# A nanobody against a MarR-type helix-turn-helix protein

The target is an HTH marR-type domain-containing protein from unclassified Candidatus Micrarchaeota, and the sequence used here may be one domain of it. The binding site spans a helical face, a neighboring patch of strands and a short loop.

Target sequence: MDNLRPLLKLKACRSILALKDVTQEWYISKLAGQSEATYVFTTCLVRKLQNLGLVECKPKGRAKIVKLTEKGMSLANSLEDMVKLTKLSANP

Starting nanobody: EVQLQASGGGLVQAGGSLRLSCAASRSISELWYTGWYRQAPGKQRELVASIFLRGLTNYPDSVKGRFAISRDNAENTVYLQMNSLKPEDTAVYYCNTQEEWGDAFWGQGTQVTVSS

Predicted structure:
Amino acid sequence: MDNLRPLLKLKACRSILALKDVTQEWYISKLAGQSEATYVFTTCLVRKLQNLGLVECKPKGRAKIVKLTEKGMSLANSLEDMVKLTKLSANP
Amino acid sequence: EVQLQASGGGLVQAGGSLRLSCAASRSISELWYTGWYRQAPGKQRELVASIFLRGLTNYPDSVKGRFAISRDNAENTVYLQMNSLKPEDTAVYYCNTQEEWGDAFWGQGTQVTVSS
Repeated sequence: MDNLRPLLKLKACRSILALKDVTQEWYISKLAGQSEATYVFTTCLVRKLQNLGLVECKPKGRAKIVKLTEKGMSLANSLEDMVKLTKLSANP
Repeated sequence: EVQLQASGGGLVQAGGSLRLSCAASRSISELWYTGWYRQAPGKQRELVASIFLRGLTNYPDSVKGRFAISRDNAENTVYLQMNSLKPEDTAVYYCNTQEEWGDAFWGQGTQVTVSS
């Protein structure tokens, strides 16, 4: 539960789901913008995800590029399934 | 640089099948990610299938159970098997490949048209 709780916050879920789009180059400020989160929140989230083996990061110039690992993509798929279940009551 | 040739599109009746091919100019064992995308006129390009180097596949709900992505390392080709086709699957289909920490490459589109 301790490692899961911060990942279930709305802005964390938005960030993890955004990373599923592998055609985008996800530097920290872009990910924060997409998730409507602060840069500091997103940096802390990425650090937690990296410690759990869910993302990898590579510096590119002054930016840090973030990608899901395959473990991270599997988690993102599970989160997406949870989100879809909550939308069924609003979708006919 | 990786060059991609997408092929296999065409006209098919609803309920029919097509297999798209995305042939790469070099070994696909160096390609961390391959995805098939489609774009209908006036709409945004959307993912329809992807496969990662270690075999993880992903599909949106709109095609899950109907489309299957696979790779053939000997042919340097990634395939998209499309079954139970519907008119809403009508679009130009593109393949995209990526090196893990390198560049992304797009193929030319192949038109898929599904008539009712």

Residues are numbered sequentially along each chain, not by an antibody scheme. All structures and binding outcomes here are computed predictions, not measurements.

The target's helical face, including E70, M73, N77 and K84, meets the nanobody's CDR2 and nearby framework. Its strand residues E56, C57, K58, I65 and K67 lie against CDR3, while its loop residues V22 and T23 meet CDR1, CDR3 and the framework.

Each mutant is built on and compared with the baseline, the best design so far. Mutations always belong to the nanobody, and target residues are marked as such.

## CDR2 and the tip of CDR3

We begin with Y33P + L53I + L56H + W101R. Y33 rests on target V22, L53 grazes target E70, L56 lies on target M73, and W101 covers the strand patch. In terms of predicted binding, this is a step backward from the baseline. No reliable pose emerges, so the cause is uncertain, although arginine may be unwelcome beside target K58 and K67.

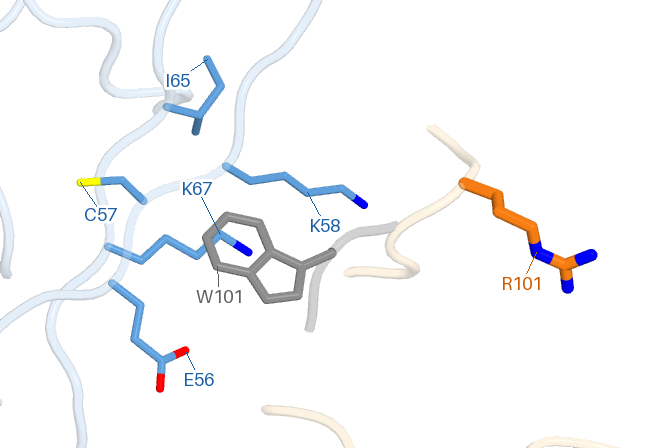
W101R laid onto the baseline pose near target E56, C57, K58, I65 and K67, with the old side chain gray, the new one orange and target residues blue, as in all close-ups. Each close-up shows one of several predicted models, with close polar atoms joined by dashes; the text follows the consensus of the predictions, so the two can differ.

F52L changes a CDR2 phenylalanine that sits against target E70 and M73. This mutant is predicted to leave the nanobody less able to bind. Its placement is uncertain, but since leucine is also hydrophobic, the position probably depends on shape or reach as well.

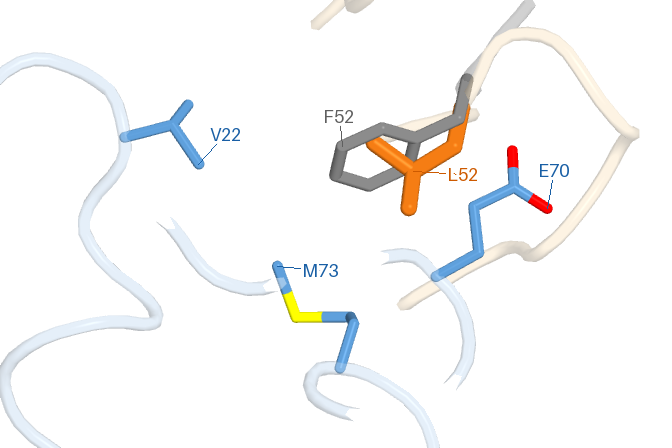
F52L with target V22, E70 and M73.

L56I + W101I puts isoleucine at both the contact with target M73 and the contact with the strands. In the prediction, the pair seems to hurt binding. There is no dependable structure to inspect. Isoleucine offers much less surface than tryptophan and branches closer to the backbone than leucine, so either mutation could be responsible.

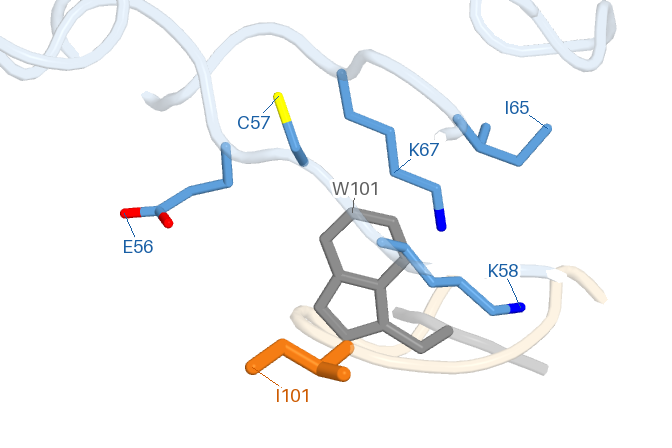
W101I with target E56, C57, K58, I65 and K67.

## Positions 58 and 100 and the surrounding loops

N58T + E100L alters two polar residues. N58 in CDR2 hydrogen-bonds to target N77. E100 in CDR3 makes a backbone hydrogen bond to target K67, with its negative charge near target E56. For predicted binding, this is an improvement, and the mutant becomes the baseline.

T58 keeps the bond to target N77, and L100 keeps the backbone bond to target K67. Removing the repulsion between two glutamates is a plausible reason for the gain, though threonine may also contribute. In this model, L56 also makes a backbone hydrogen bond to target E70.

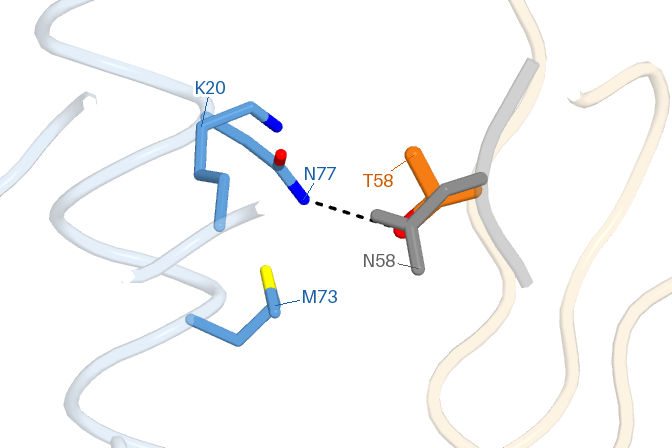
N58T with target K20, M73 and N77.

Next is R54L + G55D + L56I + L100R. R54 and L56 both lie against target E70 and bond to it through their backbones, G55 just brushes it, and L100 bonds to target K67. The mutant is expected to be much less able to bind. The model cannot place it convincingly, and the effect of rewriting three consecutive CDR2 residues cannot be separated from that of adding a charge to CDR3.

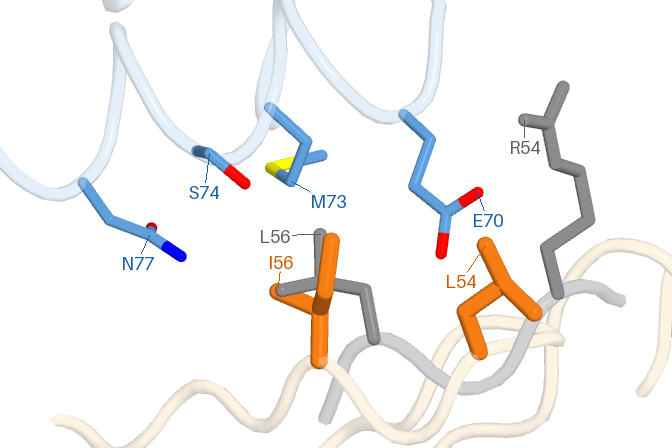
L56I and R54L with target E70, M73, S74 and N77.

Y33F + R54L + T58S + L100W changes the residues facing target V22, E70, N77 and K67, respectively. The combination seems to hurt predicted binding badly, and no trustworthy pose results. Y33F and T58S look conservative, but they arrive with a hydrophobic residue beside target E70 and a much bulkier one at 100, so they cannot be judged individually.

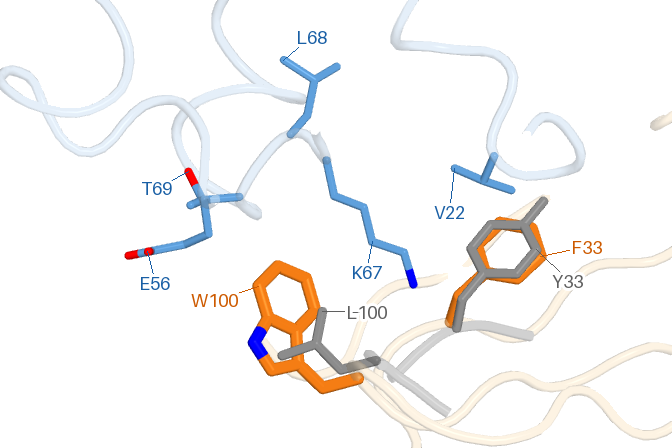
L100W and Y33F with target V22, E56, K67, L68 and T69.

Y33K + F52Y + L100F + W101A involves Y33 on target V22, F52 on target E70 and M73, and the two CDR3 residues at the strands. In predicted binding, it is a long step backward, with no well-defined complex. Alanine removes nearly all of the tryptophan's packing surface, a likely cost, but the other mutations may add to it.

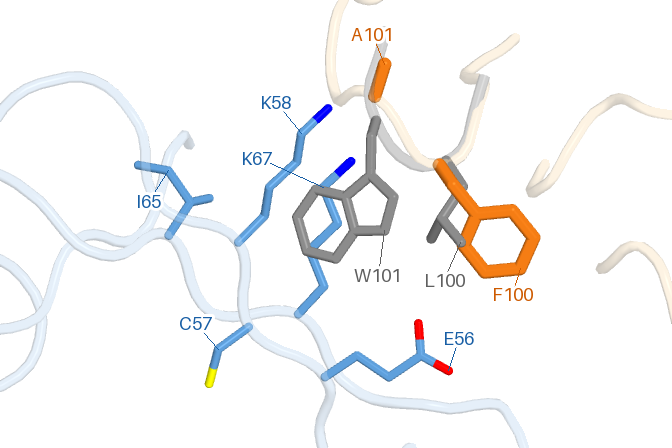
W101A and L100F laid onto the baseline pose near target E56, C57, K58, I65 and K67.

## The CDR2 turn and the strand patch

G55L + L56Y enlarges the glycine at the edge of target E70 and the leucine lying across target E70 and M73. The nanobody is predicted to be far less able to bind. Without a credible pose, we can only suspect that two bulkier side chains crowd the turn where it approaches the helix.

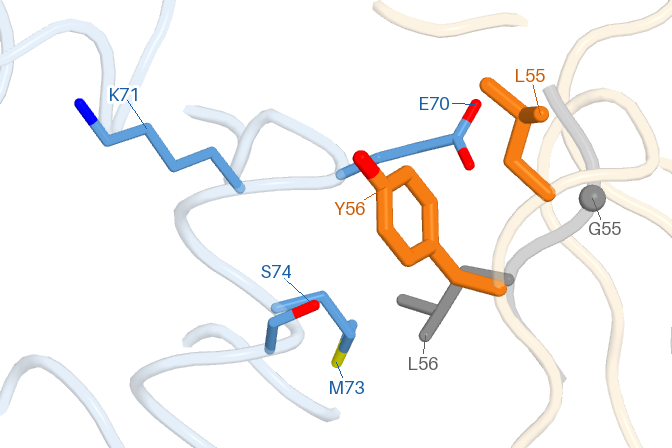
L56Y and G55L laid onto the baseline pose near target E70, K71, M73 and S74.

W101E changes only the tryptophan spread over target E56, C57, K58, I65 and K67. By the computation, it seems to hurt binding severely, and the nanobody finds no settled position.

Because this mutation stands alone, it shows that the prediction depends on position 101. Two target lysines might appear to invite glutamate, but their long hydrocarbon stems, together with target I65, also offer a surface for a flat ring. Glutamate probably forfeits that packing while bringing a like charge toward target E56.

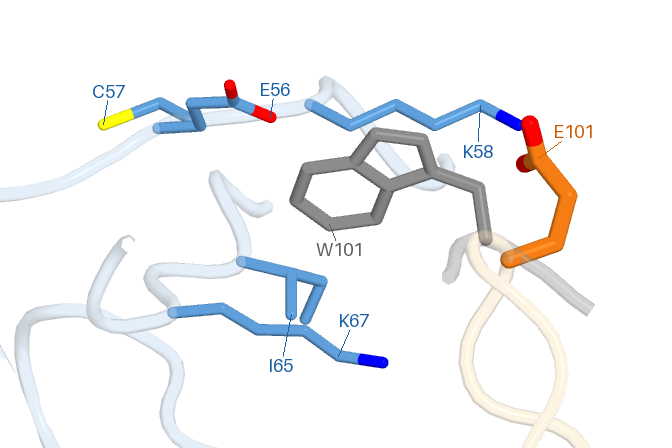
W101E laid onto the baseline pose near target E56, C57, K58, I65 and K67.

G55Q + L56F + T58N + W101F changes the turn beside target E70 and M73, the hydrogen-bond partner of target N77, and the ring on the strands. Predicted binding falls far below the baseline, and the pose is unresolved. Keeping an aromatic residue at 101 is not enough in this combination, although the CDR2 mutations could explain the loss.

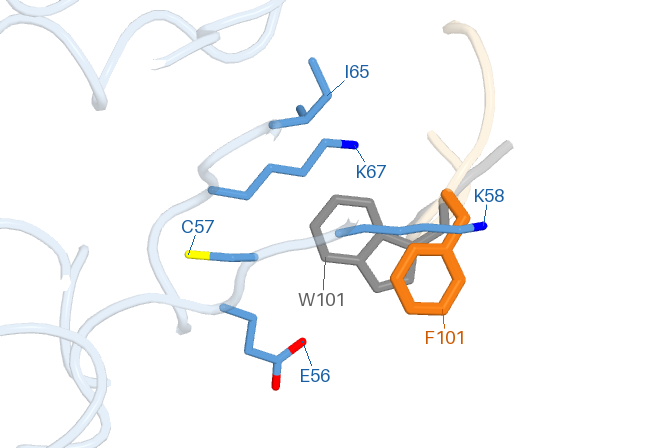
W101F laid onto the baseline pose near target E56, C57, K58, I65 and K67.

G55Q + L100K replaces the glycine skimming target E70 and the leucine whose backbone bonds to target K67. This mutant is expected to be less able to bind.

K100 keeps the backbone bond and forms a salt bridge with target E56, while Q55 still only skims target E70. Elsewhere, F52 gains contact with target T69 and L53 with target E70, but R54 loses its hold on target E70 and L56 loses its backbone bond there. The new salt bridge apparently does not make up for the rearranged CDR2, and either mutation might cause that shift.

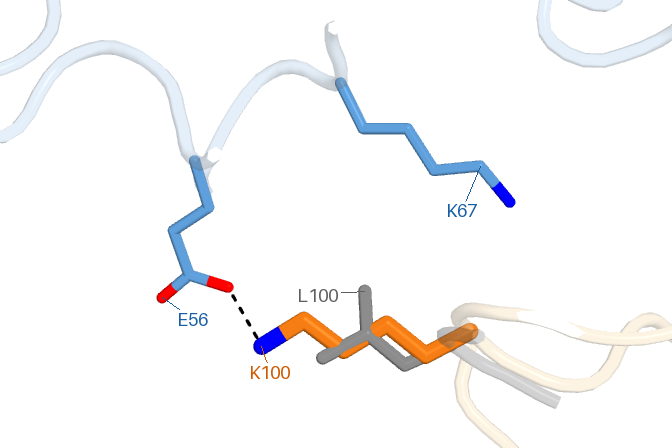
L100K with target E56 and K67.

R54N + L56K replaces the two residues whose backbones bond to target E70, one of which also covers target M73. The pair seems very damaging to predicted binding and gives no reliable pose. Lysine could in principle pair with target E70, but it may be a poor substitute for leucine against a methionine.

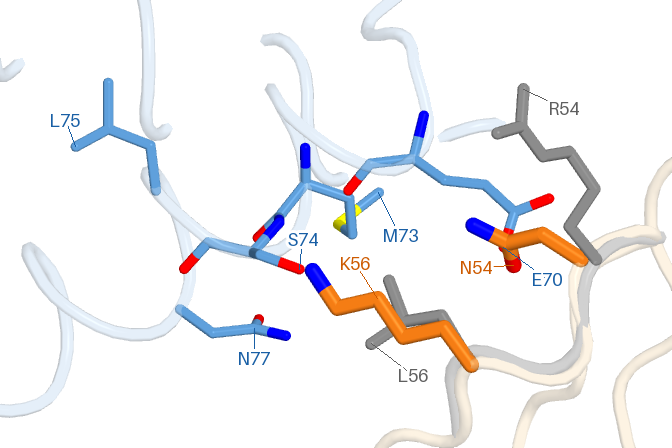
L56K and R54N laid onto the baseline pose near target E70, M73, S74, L75 and N77.

R54Y + E99D changes the arginine on target E70 and a CDR3 glutamate in marginal contact with target K67. In terms of predicted binding, this is a large step backward. The complex is too uncertain for contacts to explain why.

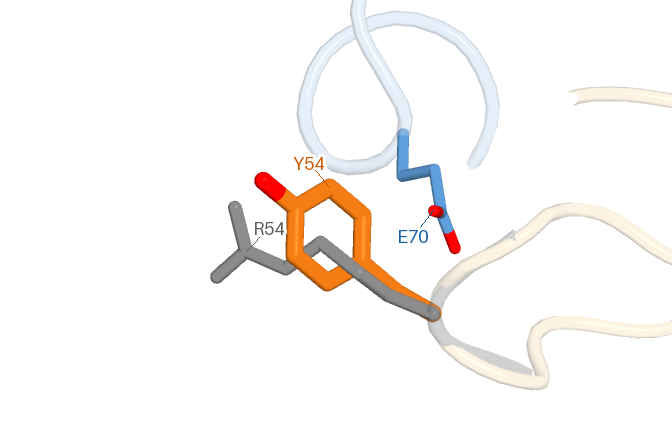
R54Y laid onto the baseline pose near target E70.

## CDR2 against the helical face

F52M returns to the phenylalanine on target E70 and M73. The mutation is predicted to leave the nanobody much better able to bind, and it joins N58T + E100L in the baseline.

M52 touches the same target residues, but other parts of the interface close up: L56 now reaches target S74, T58 packs against target N77, and L100 packs against target K67. The G55 backbone also bonds to target E70. Methionine is long, unbranched and flexible, so it may fit where a rigid ring or a shorter, branched leucine cannot, letting its neighbors settle closer.

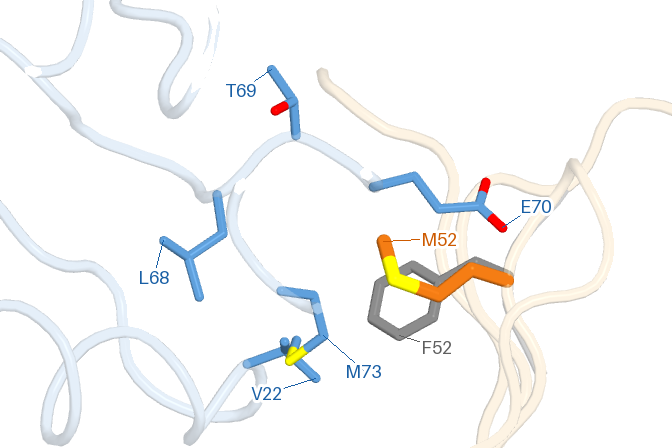
F52M with target V22, L68, T69, E70 and M73.

M52F + L53S + L56I + L100R changes M52 on target E70 and M73, L53 at the fringe of target E70, L56 across target E70, M73 and S74, and L100 on target K67. Together, these seem to hurt predicted binding greatly.

S53 gains a hydrogen bond to target E70, and R100 gains a salt bridge with target E56 but no longer packs on target K67. I56 loses target M73 and S74, along with the backbone bond to target E70. Undoing F52M probably contributes, and again new polar contacts do not appear to repay lost packing.

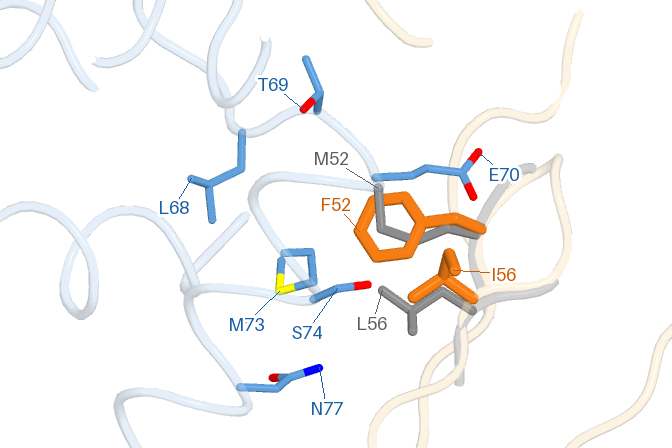
L56I and M52F with target L68, T69, E70, M73, S74 and N77.

Y33I + L53K + R54Q + G55D alters the CDR1 contact with target V22 and three residues around target E70, where L53 makes slight contact and R54 and G55 bond through their backbones. For predicted binding, this is an improvement, and all four mutations are carried forward.

Each new residue keeps its predecessor's contacts, which makes sense at 54 and 55 because backbone bonds need no particular side chain. W32 gains a hydrogen bond to the backbone of target L68, while Q98 stops packing on target V22 but stays hydrogen-bonded to it. The smaller I33 may let CDR1 settle differently, though no single mutation can be credited. G55D also appears in an earlier losing mutant, so a group's outcome need not apply to each member.

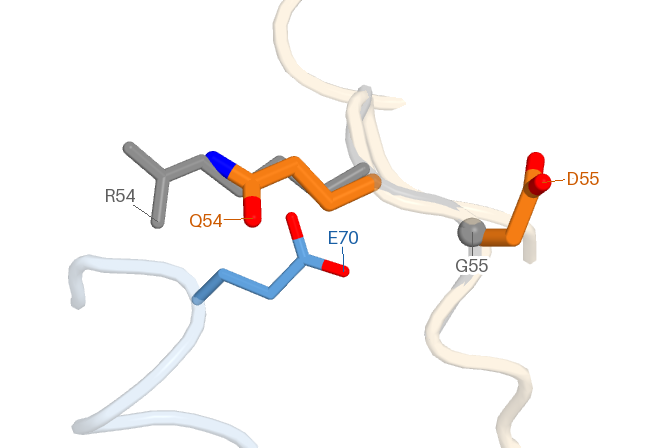
R54Q and G55D with target E70.

## The whole interface

The best design overall carries Y33I + F52M + L53K + R54Q + G55D + N58T + E100L. It is predicted to bind far better than the starting nanobody, with moderate confidence in the modelled interface.

Final nanobody: EVQLQASGGGLVQAGGSLRLSCAASRSISELWITGWYRQAPGKQRELVASIMKQDLTTYPDSVKGRFAISRDNAENTVYLQMNSLKPEDTAVYYCNTQELWGDAFWGQGTQVTVSS

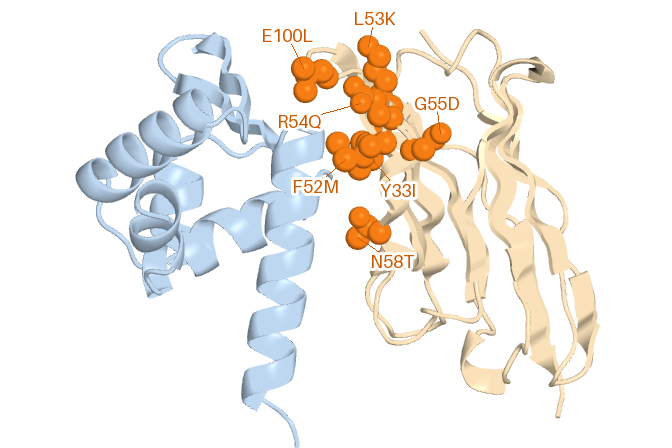
The final complex, with the target pale blue, the nanobody pale orange and the side chains that differ from the start as orange spheres.

On the helical face, the predictions favor flexible, hydrophobic methionine at 52 and leucine at 56 against target M73, with the backbone of residues 54 to 56 bonding to target E70. Polar side chains are accommodated at 53 to 55, and threonine at 58 suits target N77. Every mutant that replaces L56 fares worse, though each carries other mutations too.

On the strands, they favor the broad ring of W101 and an uncharged leucine at 100 that packs on target K67 without repelling target E56. Around the loop, they favor hydrophobic cover from W32 and I33 on target V22. The framework contacts, Y37 and W106 on target T23 and the D61 salt bridge to target K84, persist but are untested by mutation.

The predictions argue against shrinking or charging position 101, putting leucine at 52, adding bulky hydrophobic residues to the CDR2 turn, and trading close packing or backbone hydrogen bonds for a salt bridge.